# Mutating a minibinder against FlgN

The target is the bacterial flagellar biosynthesis protein FlgN.

Target sequence: MRSEEALINLLQEQISSYTILQSLLQKERASLIDMDAPKVEEISKEKDTVVMRLRLLEEERQRLTREIGHSNGTDVQITLKELARCTGISLFLSLRTQLISLLKTVDQMNKFNAILMERSINYITTTNNFFNLFVGEQLPQSTGVLLSKES

Starting binder sequence: MTAEEVIKKIIKEYAEKDEKINKRLEKKTKERIKKYKKKGKPSPQDTILFPLLLALDLAKAIAEIAAILAEAIAKMVKVAIKDAKGLPVDE

Folding the sequences together gives this model.
Amino acid sequence: MRSEEALINLLQEQISSYTILQSLLQKERASLIDMDAPKVEEISKEKDTVVMRLRLLEEERQRLTREIGHSNGTDVQITLKELARCTGISLFLSLRTQLISLLKTVDQMNKFNAILMERSINYITTTNNFFNLFVGEQLPQSTGVLLSKES
Amino acid sequence: MTAEEVIKKIIKEYAEKDEKINKRLEKKTKERIKKYKKKGKPSPQDTILFPLLLALDLAKAIAEIAAILAEAIAKMVKVAIKDAKGLPVDE
């Protein structure tokens, strides 16, 4: 059936794109630890492209699962477990397992990187607040955190 | 203007730009949260994509803040060099 085949292809595209995103998150973490702002910006642009693609794929997945659910005379939320049971296509279970594992990994990596990003922004903002407190009294300290590559 | 007064002006301009970036980030975050809550029940993918969008905003803010800090430091170094040479520091 064309809708079920389209869903399989879409799920495989989601898995591929989340795998690419996982790689970008690893590079992003390294760049944040190294405090390499130009590299963080470069990776951020690549992440934006992948995230935009994933948003479009998820919108299409939701449309396809509603379409398949309607065709089977059931509610609009057909799950991959239900689909595997109804169709006998065990590939849906394999794709579900892969996708769940990837989503958990991406979520954990993104949360960790977000903490590193918030720390970096807070450090820079604290330095700025420190400058404001010293206006008229002392010159600000230079920060090397995000601005310099060590020579 | 004295070198000290020029440096204070540079610091003030940096602080104003940094504050604008942080306020824009806060507003964007609030907008994303409102839009996300309005969508109803999120899928498992939606629950992952939303924090990724927030992380993208953070990464863009880091890049912008780092750039304006680098610019401010470069300007202050130029002022210090001009002052050491006895050249006018006003600009």
């Amino acid at each position: 059936m064309r809708s079920e085949e389209a869903l399989i292809n879409l799920l495989q595209e989601q898995i591929s794109s989340y795998t690419i995103l996982q790689s970008l998150l690893q590079k992003e973490r390294a760049s944040l630890i190294d405090m390499d702002a130009p590299k963080v910006e470069e990776i951020s642009k690549e992440k934006d492209t992948v995230v935009m693609r994933l948003r479009l794929l998820e919108e299409e997945r939701q449309r396809l699962t509603r379409e398949i659910g309607h065709s089977n005379g059931t509610d609009v939320q057909i799950t991959l477990k239900e689909l595997a049971r109804c169709t006998g296509i065990s590939l849906f279970l394999s794709l579900r397992t892969q996708l769940i594992s990837l989503l958990k990994t991406v979520d954990q990596m993104n949360k960790f990187n977000a903490i590193l990003m918030e720390r970096s922004i807070n450090y820079i903002t604290t330095t700025n607040n420190f400058f404001n407190l010293f206006v008229g009294e002392q010159l600000p300290q230079s920060t090397g955190v995000l601005l310099s590559k060590e020579s | 203007m004295t070198a000290e007064e020029v440096i204070k002006k540079i610091i003030k301009e940096y602080a104003e730009k940094d504050e604008k970036i942080n306020k824009r980030l806060e507003k964007k975050t609030k907008e994303r949260i409102k839009k996300y809550k309005k969508k109803g029940k999120p899928s498992p993918q939606d629950t992952i994509l939303f924090p990724l969008l927030l992380a993208l905003d953070l990464a863009k803010a880091i890049a912008e803040i780092a750039a304006i800090l680098a610019e401010a430091i470069a300007k202050m170094v130029k002022v210090a060099i001009k002052d050491a040479k006895g050249l006018p520091v006003d600009e």

All structures and binding effects described here are computed predictions, not measurements.

## Candidate 1: L58V and A59N

In the binder's second helix, L58 and A59 both rest against FlgN's M117. Does pairing L58V with A59N damage binding?

Result: It does; predicted binding suffers badly. The model cannot place this binder with confidence. A shorter side chain at 58 and a polar one at 59 may cover the greasy methionine poorly.

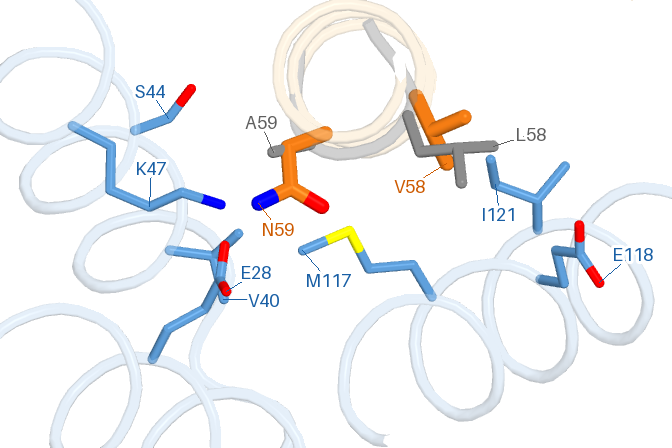
L58V and A59N overlaid on the parent's pose near FlgN's M117 and I121, with old side chains gray, new ones orange and target residues blue. Here and below, any dashes link polar atoms that lie close in one sampled model; a bond that most other predictions lack is treated as absent in the text.

## Candidate 2: Y14S, A59P and I73V

Binder Y14, in helix 1, lies against target N128 and F131. In helix 2, A59 meets target M117, while I73 has no steady partner. Are Y14S, A59P and I73V bad news for binding?

Result: Yes, predicted binding falls sharply, and no reliable pose emerges. Proline may disrupt the helix and serine gives up an aromatic surface, but their effects cannot be separated.

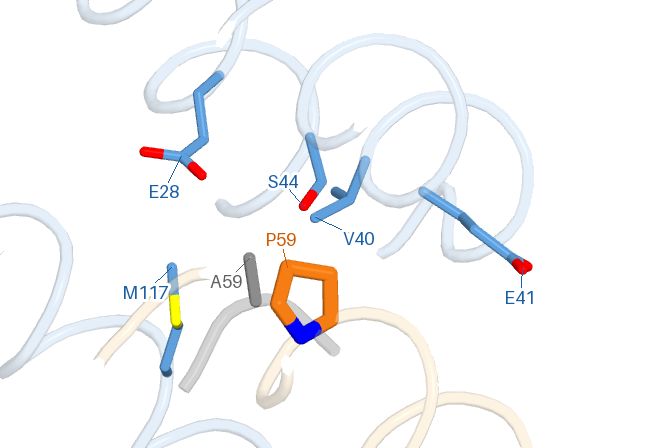
A59P, with target residues including V40, S44 and M117.

## Candidate 3: Y14I, A15L and L56R

Binder Y14 touches target N128 and F131, while its neighbor A15 makes no lasting contact. L56, in helix 2, sits among target S44, K47, D48 and V51. How do Y14I, A15L and L56R alter the interaction?

Result: The modelled interaction is greatly diminished, and the binding geometry becomes uncertain. Arginine may fit poorly beside target K47, or the lost tyrosine ring may matter more.

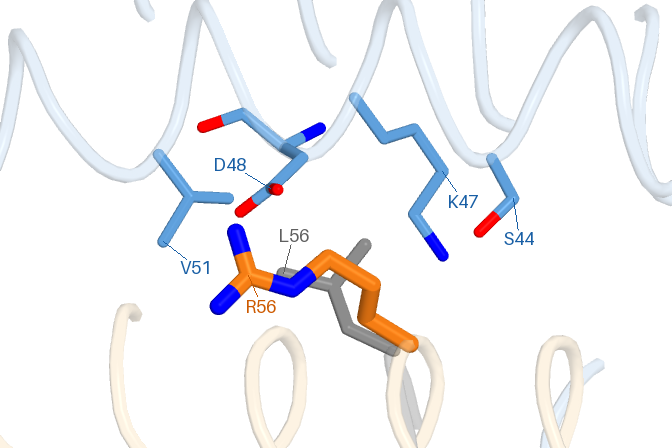
L56R overlaid on the parent's pose among target S44, K47, D48 and V51.

## Candidate 4: Y14L and L69F

Binder Y14 and L69 reach target F131 from different helices, and Y14 also meets target N128. Do Y14L and L69F harm binding?

Result: They do; computed binding drops steeply. There is no trustworthy pose to inspect, but both replacements are hydrophobic, suggesting that this patch also needs a particular shape.

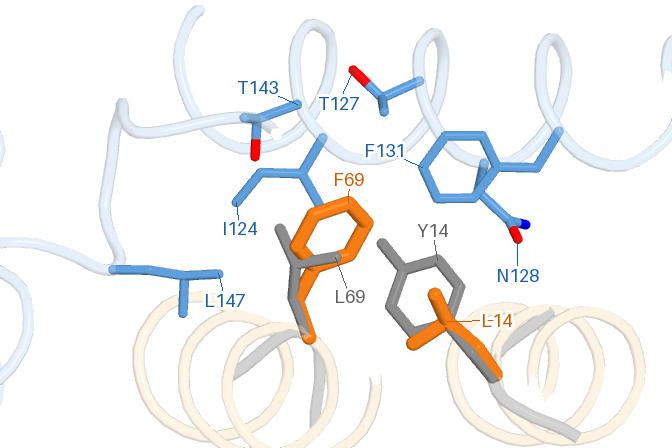
Y14L and L69F overlaid on the parent's pose near target T127, N128 and F131.

## Candidate 5: A55Y

A55, in the binder's second helix, only grazes target K47, N110 and M117. Is A55Y bad news for binding?

Result: Yes, predicted binding suffers, and the binder's placement is unresolved. Tyrosine probably needs more room than this gap offers.

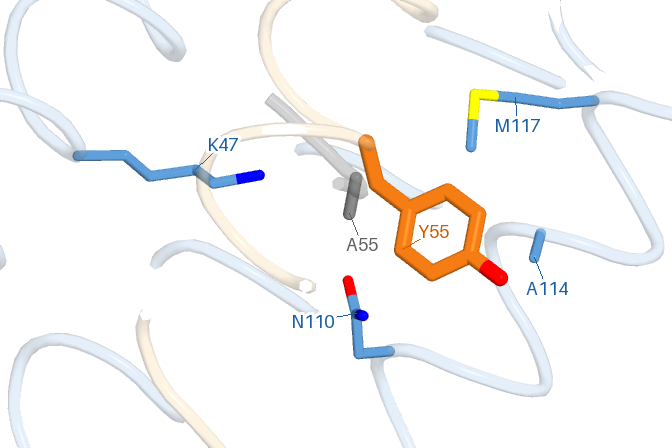
A55Y beside target K47, N110, A114 and M117.

## Candidate 6: K8D and S43D

Binder K8, in helix 1, leans on target V135, while loop residue S43 hydrogen-bonds to target E58. What do K8D and S43D do to the interaction?

Result: The predicted interaction is much weaker, with no dependable pose. Aspartate at 43 may repel target E58, and at 8 it lacks lysine's long nonpolar stem.

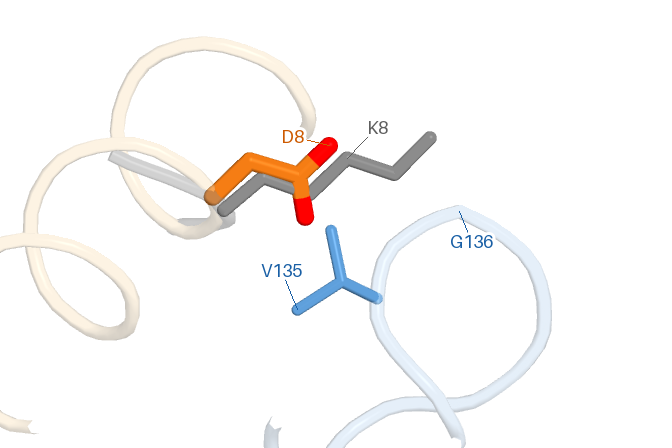
K8D overlaid on the parent's pose near target V135 and G136.

## Candidate 7: L49V and L52G

In binder helix 2, L49 contacts target L54 and R55, and L52 contacts target L21, V51 and N110. Do L49V and L52G damage binding?

Result: They do; predicted binding suffers heavily, and the model finds no convincing arrangement. Both mutations remove hydrophobic bulk, and glycine may also loosen the helix.

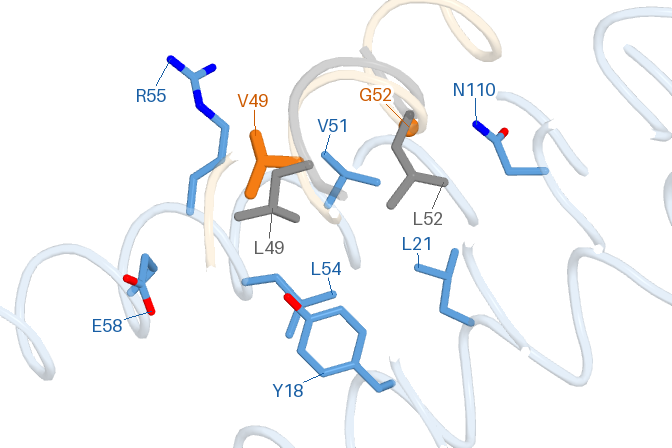
L49V and L52G overlaid on the parent's pose near target L21, V51, L54 and R55.

## Candidate 8: I48V

The parent sequence is still the starting binder, whose I48 in helix 2 presses against target L103 and D107. Is I48V bad news for binding?

Result: No, predicted binding rises substantially, and this becomes the parent sequence. V48 keeps both partners and adds target V106. Being one carbon smaller may let it seat better, though the contacts hardly explain so large a gain.

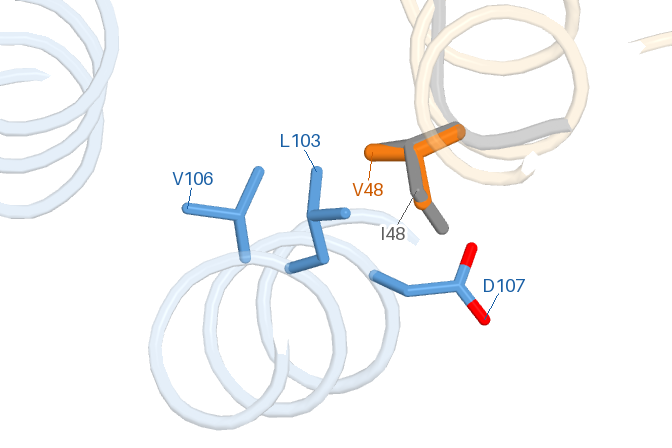
I48V with target L103, V106 and D107.

## Candidate 9: E4V and K12F

Neither E4 nor K12, both in binder helix 1, touches FlgN consistently. How do E4V and K12F alter the interaction?

Result: They leave the predicted interaction essentially unaltered, so the parent stays. Neither new side chain finds a steady partner, which may be why.

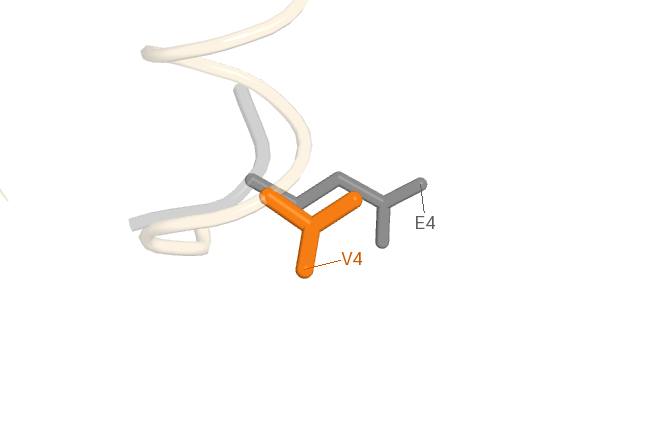
E4V, with no target residue near enough to draw.

## Candidate 10: L52I and I68A

In the parent's second helix, L52 touches target L21 and N110, while I68 has no regular contact with FlgN. Do L52I and I68A hurt binding?

Result: They don't; predicted binding is stable, and neither is kept. I52 retains target N110 but loses L21, and binder Q45, D46 and P51 lose hydrogen bonds. New contacts may compensate: binder K8 reaches target F134, and binder K12 forms a salt bridge with target E137.

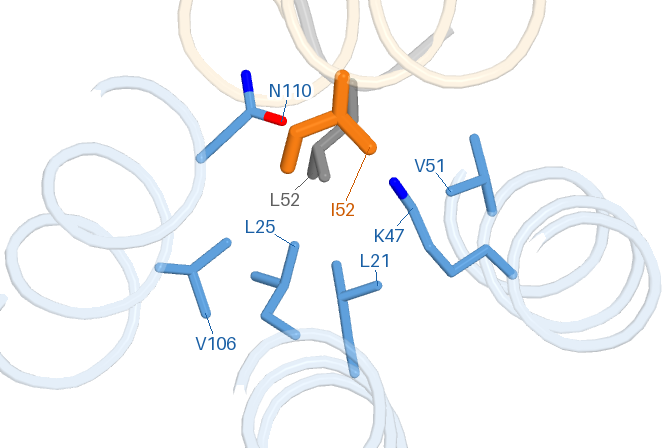
L52I among target residues including L21, V51 and N110.

## Candidate 11: K12F

Binder K12 has no steady partner in the parent sequence. Is K12F on its own bad news?

Result: No, it's neutral news for predicted binding, and the parent is unchanged. F12 now meets target L139 and P140. Binder K8, I11 and N22 also gain contacts, while L56 loses target V51. Extra contacts need not add up to a better prediction.

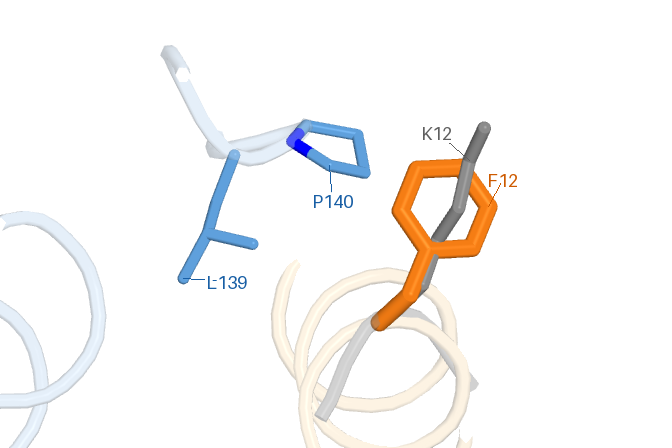
K12F beside target L139 and P140.

## Candidate 12: K12F, A15F and K35E

Along binder helix 1, K12 and K35 lack stable target contacts, and A15 just brushes target P140. How do K12F, A15F and K35E change the interaction?

Result: The predicted interaction is enhanced, and all three join the parent sequence. F12 touches target V135, F15 lies against target N128, F131 and N132, and E35 forms a salt bridge with target R55. Among other shifts, binder K60 pairs with target D48. Since K12F alone is neutral, the new ring at 15 or the charge reversal at 35 likely contributes, though neither is tested separately.

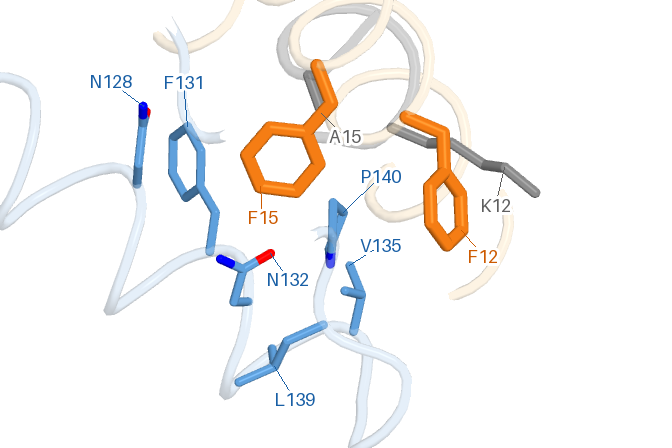
A15F and K12F near target N128, F131, N132 and V135.

## Candidate 13: E4V and A66L

Binder E4 now skims target F134, and A66 in helix 2 scarcely reaches target A37 and I124. Do E4V and A66L damage binding?

Result: They don't; predicted binding improves, and both carry forward. L66 nestles against target A37, Y123 and I124, while V4 stays peripheral. Binder Q45 gains hydrogen bonds to target Y18 and E58, though the backbone bond between binder P51 and target N110 disappears. Leucine filling spare room is the likelier explanation, but no candidate isolates it.

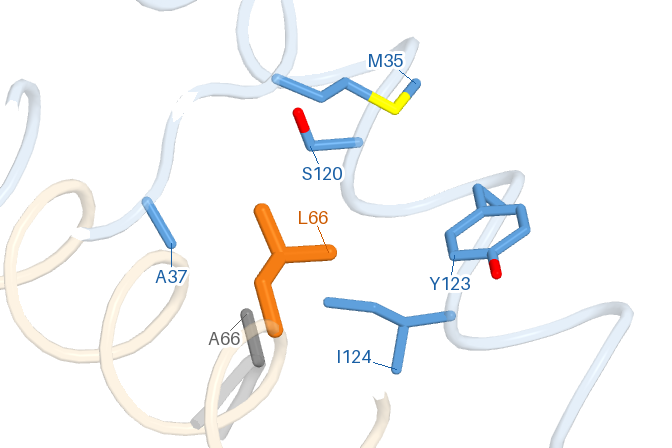
A66L with target residues including A37, Y123 and I124.

## Candidate 14: Q45K

Early in binder helix 2, Q45 hydrogen-bonds to target Q14, Y18 and E58 and touches L103. Is Q45K bad news for binding?

Result: Yes, predicted binding suffers, so Q45 stays. Lysine keeps the bond to target Q14 and forms a salt bridge with E58, but loses the hydrogen bonds to Y18 and E58 and sits near the target's positive R61. Binder L49 and L52 also lose some packing. Glutamine's neutral amide, which both donates and accepts hydrogen bonds, probably suits this mixed-charge site better.

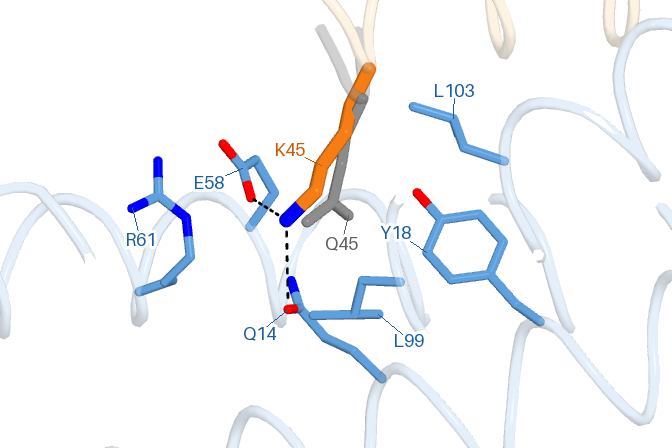
Q45K among target residues including Q14, Y18, E58 and R61.

## Candidate 15: V4Y

V4, near the start of binder helix 1, makes only glancing contact with target F134. How does V4Y alter the interaction?

Result: The computed interaction is about the same, and V4 stays. Tyrosine rests on target F134 and hydrogen-bonds to its backbone, but binder K8 loses that residue, so one contact may simply replace another.

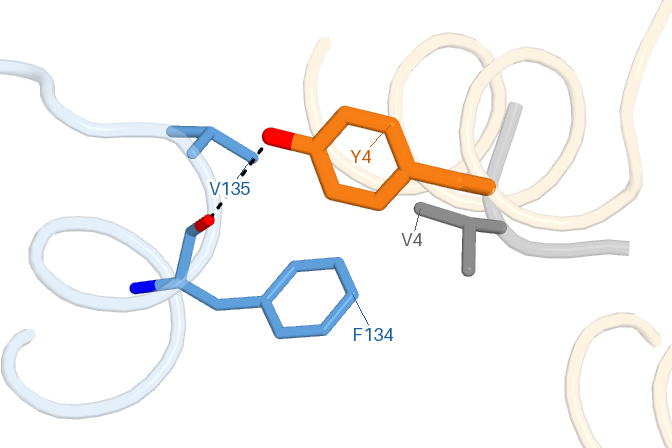
V4Y beside target F134 and V135.

## The best design

Candidate 13 ranks highest, with predicted binding far better than the start and a confidently modelled interface. It carries E4V, K12F, A15F, K35E, I48V and A66L.

Final sequence: MTAVEVIKKIIFEYFEKDEKINKRLEKKTKERIKEYKKKGKPSPQDTVLFPLLLALDLAKAIAEILAILAEAIAKMVKVAIKDAKGLPVDE

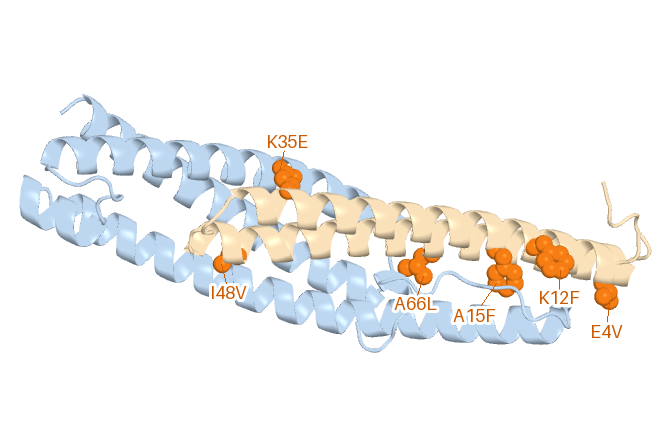
The final complex, with FlgN pale blue, the binder pale orange and side chains that differ from the start as orange spheres.

## What FlgN wants from a binder

The predictions favor a carefully sized hydrophobic face on binder helix 2. Valine at 48, against target L103 and D107, is the clearest single gain. The best design keeps leucines at 49, 52, 56, 58 and 69 and small alanines at 55 and 59, and adds leucine at 66 against target Y123 and I124. Isoleucine appears tolerated at 52.

On helix 1, the favored design sets aromatic rings at 14 and 15 against target N128 and F131, while positions 4 and 12 seem permissive. Its polar contacts include glutamine at 45, serine at 43 beside target E58, and glutamate at 35 opposite target R55.

The predictions argue against tyrosine at 55 and lysine at 45, each tested alone. With less certain blame, they also disfavor combinations that replace Y14, shrink L49 and L52, put asparagine or proline at 59 or arginine at 56, or place aspartates at 8 and 43.